Substitutions in a nanobody against Si:ch211-114l13.9

The starting design is a 126-residue nanobody (VHH) that sits with all three CDR loops against a helical surface of Si:ch211-114l13.9, a protein from Cyprininae. The structures here are computed models, so every effect on binding is a prediction and none is a measurement.

Target sequence, which may be one domain of the protein: MATTEIAILDALKELLEKELKDFKWHLSNGGTQYSSIPRGTLESADRHDTVTIMVQQYRSSDAGKIAVRVLRKIDQNELADQLKIKLQEALEKGSRQCL

Starting nanobody: QVQLQESGGGLVQPGSSLRLSCAASGFTFDLYYMHWVRQAPGKGPEWVSIISDDGTKKNYATSVKGRFSISRDNPSKTLYLQMNSLRPEDSAVYYCARTHSFLIPGEIPPAEFDYRGQGTQVTVSS

This is the structural model for those sequences.
């Protein structure tokens, strides 16, 4: 599992089942901000399944950005900040070689 | 596919204003920080400005600070650069560029971009 996927999974592992349900609801109801994942696809998804589905739908980079946004929508601002930091650290490690 | 298309350039006199637009398609625009970069003839690329994904955080190169304003409209997938008090040294091809970064650096960032547009020419001459 790639660094981005692991970071998202770690954040989802901190959610209660009710909070995970809210997270998945927002993936199905993204409006115009990002393509919605069908509710039927997410209905039985656990935390690992949810990460896999997000990466398949959005690709790894977008999936990370969407996860941060959805965590903020469900008032998980501490987890969103932690995830954002982990994702940025992964980018900086890779992008140093492009300078 | 990711596409970025700049427009709004032209030939203007010093002291004039121009508003550049960048139409984005093929990716989820409002997830990405965006840059404006410019390139004058015979020179390397020069970073101009950065804006966060939600438009709330911005930074500018010292040479344009106070004169240029970056903005975005996420519903229309469009990035803007309002350029006021234009000078001959602002003459360049202007590019919008996408970045994966989540941060607005305190100093001018290294310009790592995975995509940029074809550019729009701005010429400031009397």
């Amino acid at each position: 599992m790639a660094t981005t996927e692991i970071a998202i999974l770690d954040a989802l592992k901190e959610l209660l089942e009710k909070e995970l349900k809210d997270f998945k609801w927002h993936l199905s109801n993204g409006g115009t901000q990002y393509s919605s994942i069908p509710r039927g696809t997410l209905e039985s998804a656990d935390r690992h399944d949810t990460v896999t589905i997000m990466v398949q739908q959005y690709r790894s980079s977008d999936a990370g950005k969407i996860a941060v946004r959805v965590l903020r929508k469900i008032d998980q601002n501490e987890l969103a900040d932690q995830l954002k930091i982990k994702l940025q650290e992964a980018l900086e490690k890779g992008s140093r070689q492009c300078l | 596919q990711v596409q970025l298309q700049e427009s709004g350039g032209g030939l203007v006199q010093p002291g004039s204003s121009l508003r550049l637009s960048c139409a984005a398609s093929g990716f989820t625009f409002d997830l990405y920080y965006m840059h404006w970069v410019r390139q004058a003839p015979g020179k390397g690329p020069e970073w101009v400005s950065i804006i966060s994904d939600d438009g709330t955080k911005k930074n500018y190169a010292t040479s344009v600070k106070g004169r240029f304003s970056i903005s975005r409209d996420n519903p229309s997938k469009t990035l803007y650069l309002q350029m006021n008090s234009l000078r001959p040294e602002d003459s360049a091809v202007y590019y919008c560029a996408r970045t994966h970064s989540f941060l607005i650096p305190g100093e001018i960032p290294p310009a790592e971009f995975d995509y940029r547009g074809q550019g729009t020419q701005v010429t400031v001459s009397s």

Numbering is sequential along each chain and follows no antibody scheme. Binder D30 in CDR1 and D53 in CDR2 form salt bridges with target R69. Also in CDR1, L31 lies against target D62, K65 and I66, while Y32 rests on D62 and K65 and hydrogen-bonds to D62. From CDR3, H100 meets target K65 and L91, F102 sits among target K65, K84, L87 and Q88, and L103 leans on Q88.

Step 1 makes the substitution E112Q, and predicted affinity is lower than for the starting design. The CDR3 glutamate only grazes target C98, yet the glutamine variant cannot be placed reliably on the target. The amide keeps the size and removes the charge, but so faint a contact does not explain the loss.

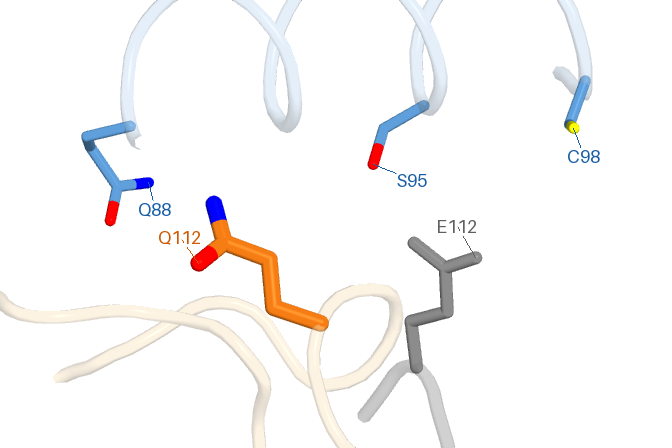
E112Q near target Q88, S95 and C98, with the old side chain in gray, the new one in orange and target residues in blue. Here and below, any dashes link polar atoms that lie close in one sampled model; the text counts only contacts that most of the models share.

Step 2, E112V, is predicted to be neutral. Valine trades the glancing contact with target C98 for equally light ones with S95 and Q97. Since valine is also uncharged, the negative charge seems dispensable here. The starting design remains the best design so far.

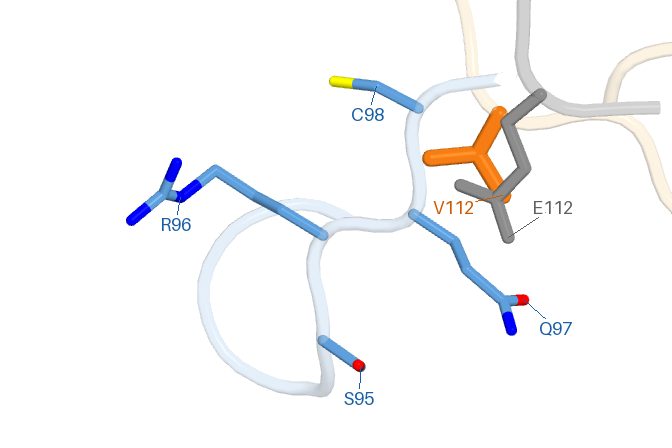
E112V with target S95, R96, Q97 and C98.

In step 3, Y32P is predicted to impair binding. The CDR1 tyrosine lays its ring on target D62 and K65 and hydrogen-bonds to D62, whereas the proline variant has no dependable binding mode. Proline offers neither an aromatic face nor a hydroxyl, and its constrained backbone may also distort the loop.

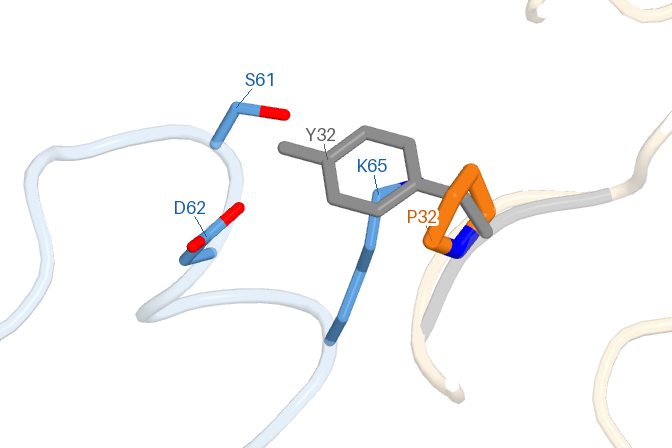
Y32P laid onto the earlier design's pose, with target S61, D62 and K65.

Y32R, in step 4, underperforms the starting design in silico. Arginine could in principle pair with target D62, but no convincing complex emerges. The tyrosine also packs against target K65, so a positive charge here may be repelled as well as attracted, and the ring is lost in either case.

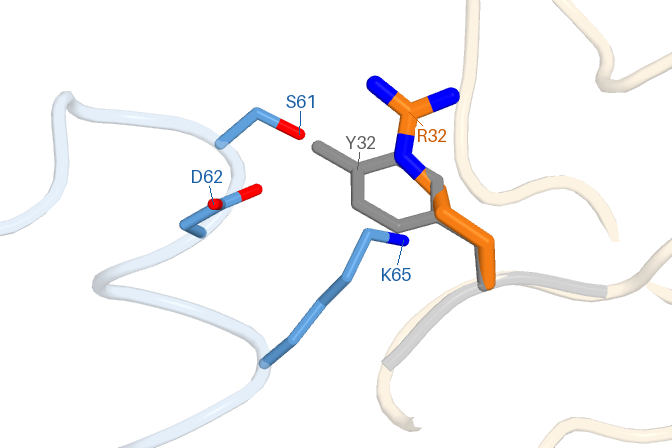
Y32R laid onto the earlier design's pose, with target S61, D62 and K65.

Step 5 tries F102E in CDR3, which is predicted to be deleterious. Phenylalanine nestles against target K65, K84 and L87 and has a backbone hydrogen bond to Q88. With glutamate, the nanobody's position is uncertain. Despite its lysines, this patch probably presents a nonpolar surface, made of their hydrocarbon stems and the leucine, where a carboxylate is costly to bury.

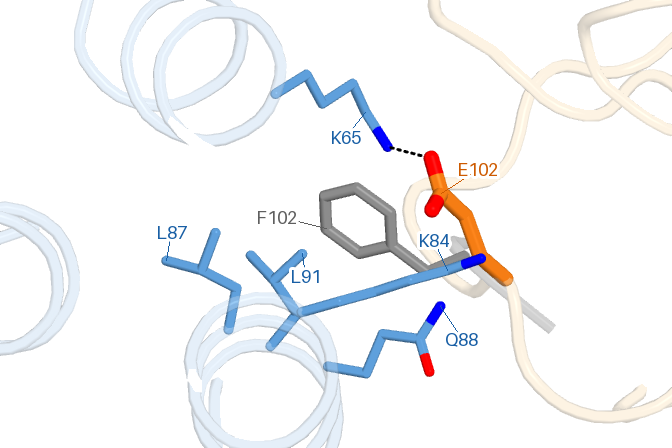
F102E with target K65, K84, L87, Q88 and L91.

With Y32K in step 6, predicted affinity is lower. The tyrosine's contacts with target D62 and K65 give way to no well-defined arrangement. As with arginine, a flexible cation appears to be a poor replacement for the phenol ring, even beside an aspartate.

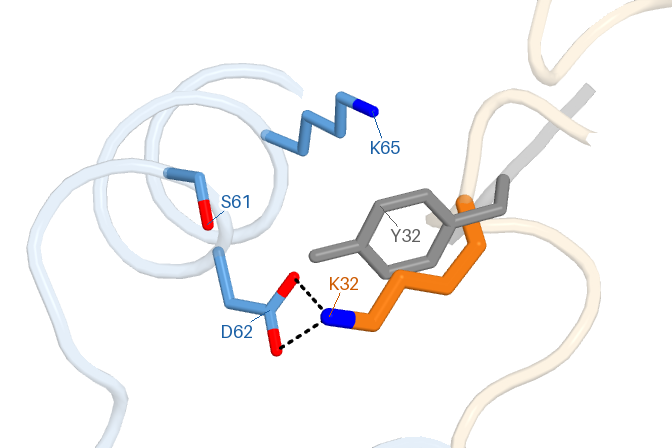
Y32K with target S61, D62 and K65.

Step 7, L31S, is predicted to impair binding. The CDR1 leucine spans target D62, K65 and I66, and the serine variant has no trustworthy placement. Serine is likely too short and too polar to cover this stretch of helix.

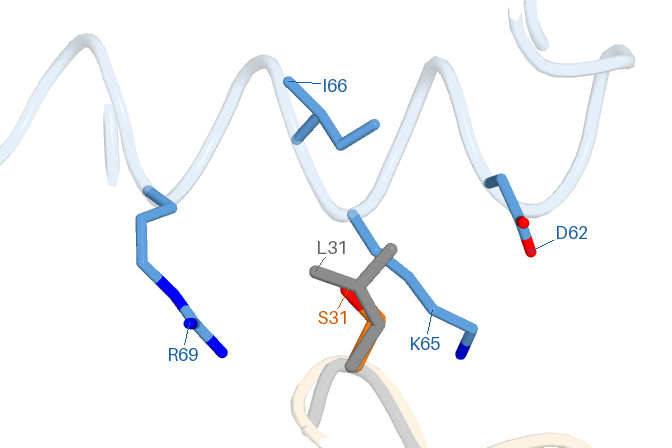
L31S laid onto the earlier design's pose, with target D62, K65, I66 and R69.

In step 8, Y32F underperforms in silico. Phenylalanine keeps the ring and drops only the hydroxyl, yet the modeled complex becomes unreliable. This suggests that the tyrosine's hydrogen bond to target D62 matters in addition to its packing.

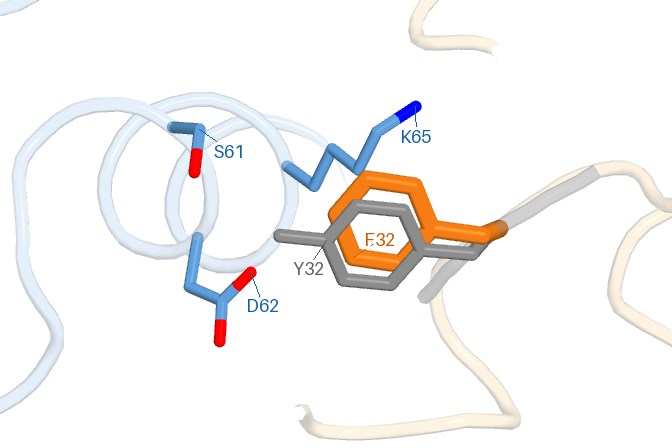
Y32F with target S61, D62 and K65.

Step 9 introduces S101E, and it is predicted to be deleterious. The CDR3 serine just brushes target Q88 and L91, and the variant yields no clear pose. A longer, charged side chain may fit poorly there, though these light contacts leave the cause open. The starting design is still the best design so far.

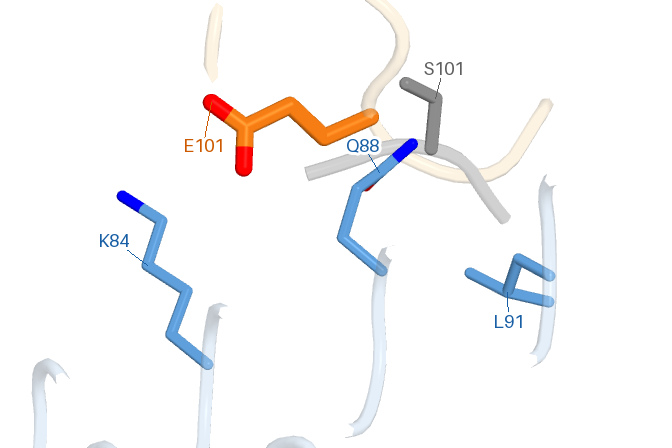
S101E laid onto the earlier design's pose, with target K84, Q88 and L91.

Step 10 is F102L, and predicted affinity is far higher. Leucine keeps the packing against target K65, K84 and L87 and the backbone hydrogen bond to Q88, and it adds a backbone hydrogen bond to K84. Nearby, binder H100 exchanges its backbone hydrogen bond to target K65 for one through its side chain. A smaller residue that is still nonpolar plausibly lets CDR3 settle more snugly against the helices. F102L is carried forward in the new best design so far.

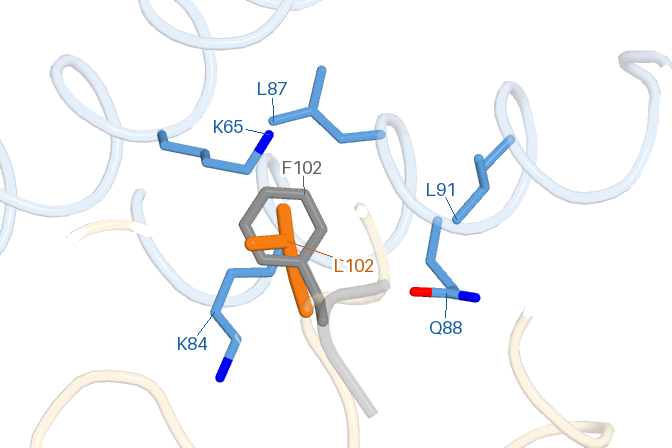
F102L with target K65, K84, L87, Q88 and L91.

Added to that design in step 11, P109A leaves predicted affinity about unchanged. Neither proline nor alanine makes a lasting contact with the target from this part of CDR3, and the loop does not seem to need the proline's rigidity. The substitution is not kept.

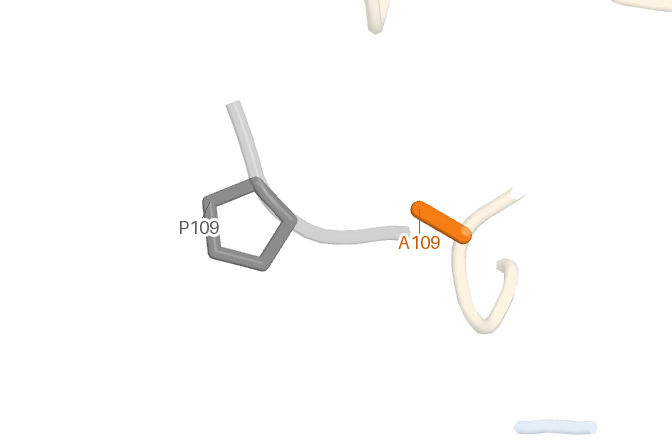
P109A with the old binder laid onto the new pose and no target residue close enough to be drawn.

Step 12, D30P, is predicted to be strongly deleterious. The CDR1 aspartate holds target R69 through both a salt bridge and a backbone hydrogen bond, and the proline variant cannot be positioned with confidence. Proline removes the charge and restricts the backbone at once, so either change could be responsible.

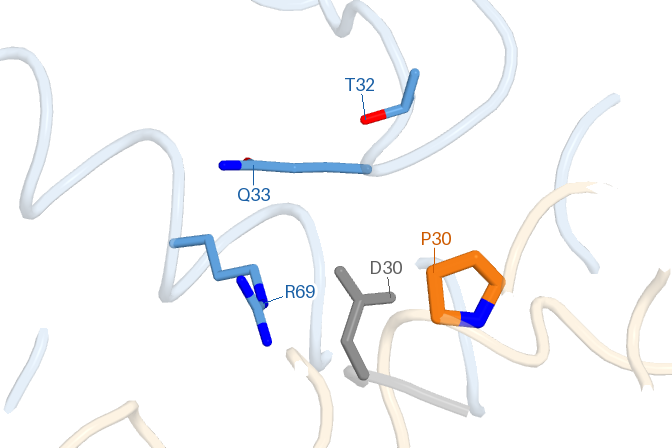
D30P with target T32, Q33 and R69.

In step 13, H100L underperforms the F102L design in silico by a wide margin. Histidine hydrogen-bonds to target K65 and rests against L91, but with leucine no credible pose is found. Leucine might supply the packing, so the loss of a side-chain partner for the lysine is a likely cause.

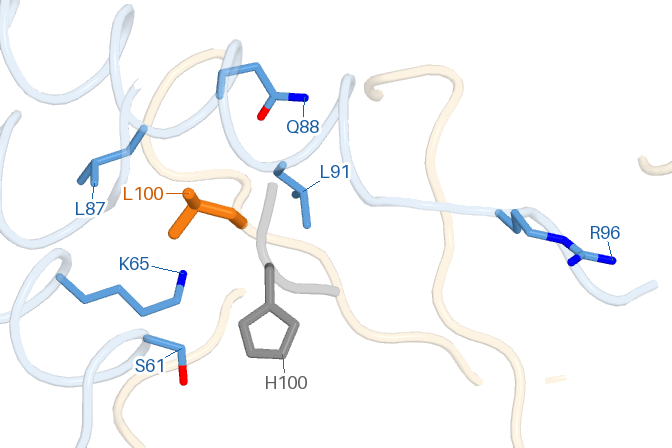
H100L with target S61, K65, L87, Q88, L91 and R96.

D53G, in step 14, is predicted to impair binding severely. The CDR2 aspartate forms a salt bridge with target R69, and without it the binding mode is unresolved. Glycine removes the carboxylate and may loosen the loop. Together with D30P, this suggests that the arginine is best held by both aspartates.

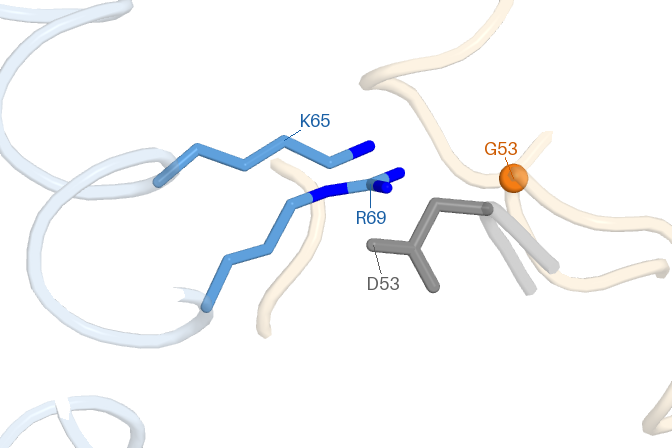
D53G with target K65 and R69.

Step 15 makes H100N, which is predicted to be beneficial. Like histidine, asparagine hydrogen-bonds to target K65 and packs against L91, so the contacts alone do not account for the gain. Its compact amide may accept the lysine's hydrogen bond with better geometry. F102L+H100N becomes the best design so far.

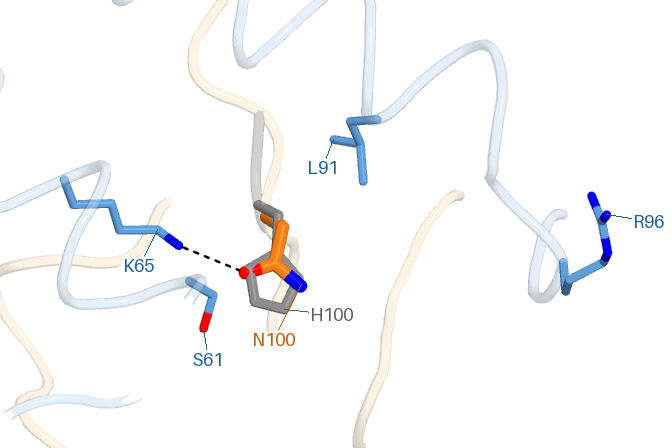
H100N with target S61, K65, L91 and R96.

Step 16 applies Y32F to this new background, and predicted affinity is lower. Here the tyrosine hydrogen-bonds to target S61 and D62 and lies against D62 and K65. Phenylalanine retains only the packing against K65, which supports the idea that the hydroxyl anchors the ring on this helix. The tyrosine stays.

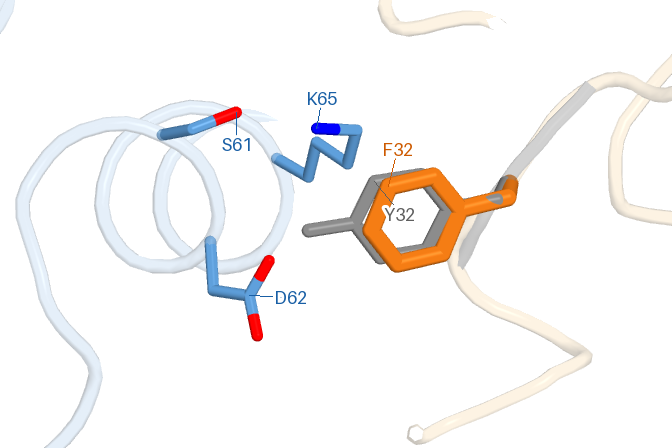
Y32F shown with target S61, D62 and K65.

With N100T in step 17, predicted affinity is far lower than for the best design so far. Asparagine engages target K65 and L91, while the threonine variant has no reliable placement. Threonine is polar, but it is shorter and branches next to the backbone, so it may not reach the lysine as asparagine and histidine do.

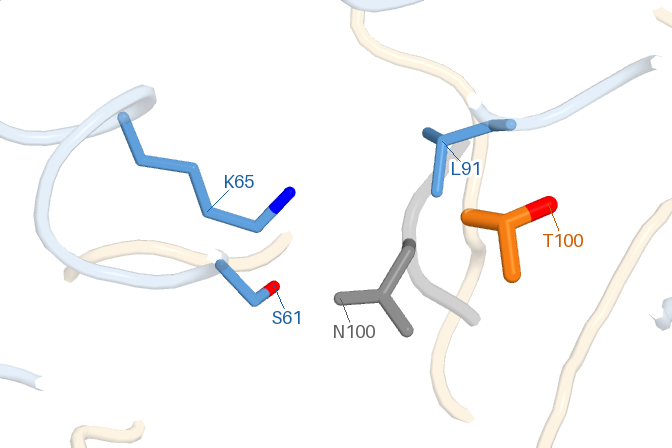
N100T with target S61, K65 and L91.

The best design overall is F102L+H100N, which far outperforms the starting design in silico, although its modeled interface is only moderately confident.

Final nanobody: QVQLQESGGGLVQPGSSLRLSCAASGFTFDLYYMHWVRQAPGKGPEWVSIISDDGTKKNYATSVKGRFSISRDNPSKTLYLQMNSLRPEDSAVYYCARTNSLLIPGEIPPAEFDYRGQGTQVTVSS

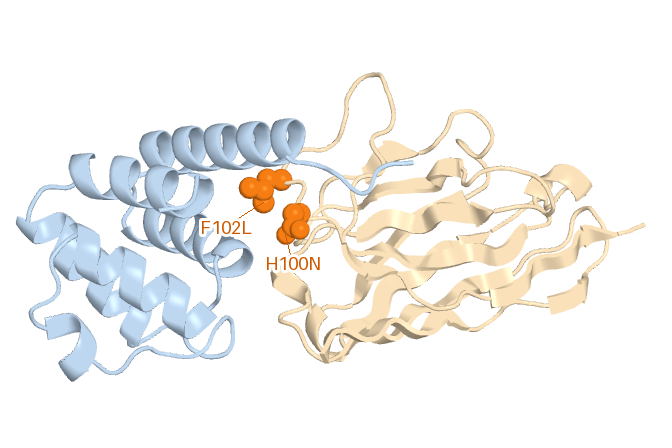
The whole final complex, with the target in pale blue, the binder in pale orange and the side chains changed by F102L+H100N as orange spheres.

In the final model, binder L31 also reaches target R69, and binder S101 hydrogen-bonds to target Q88. The end of the target chain joins in as well. Target L99 lies against binder A111 and framework residues V37 and P45, binder E112 rests on target L91 and C98, and binder F113 pairs backbone to backbone with target Q97. Binder K57 sits close to target K84, a possible repulsion that no step tests.

Against this target, the predictions favor an interface carried by binder positions 30 to 32, 53, 100 and 102. They favor aspartates at 30 and 53 to pair with target R69, a nonpolar side chain such as leucine at 31, and tyrosine at 32, with both its ring and its hydroxyl, beside target S61, D62 and K65. Position 100 does best with a side chain that can hydrogen-bond to target K65, asparagine ahead of histidine. Position 102 does best with a medium-sized hydrophobe against target K65, K84 and L87, leucine well ahead of phenylalanine. Alanine at 109 and valine at 112 are tolerated without gain. The predictions argue against proline at 30 or 32, serine at 31, a cation or phenylalanine at 32, glycine at 53, leucine or threonine at 100, glutamate at 101 or 102, and glutamine at 112.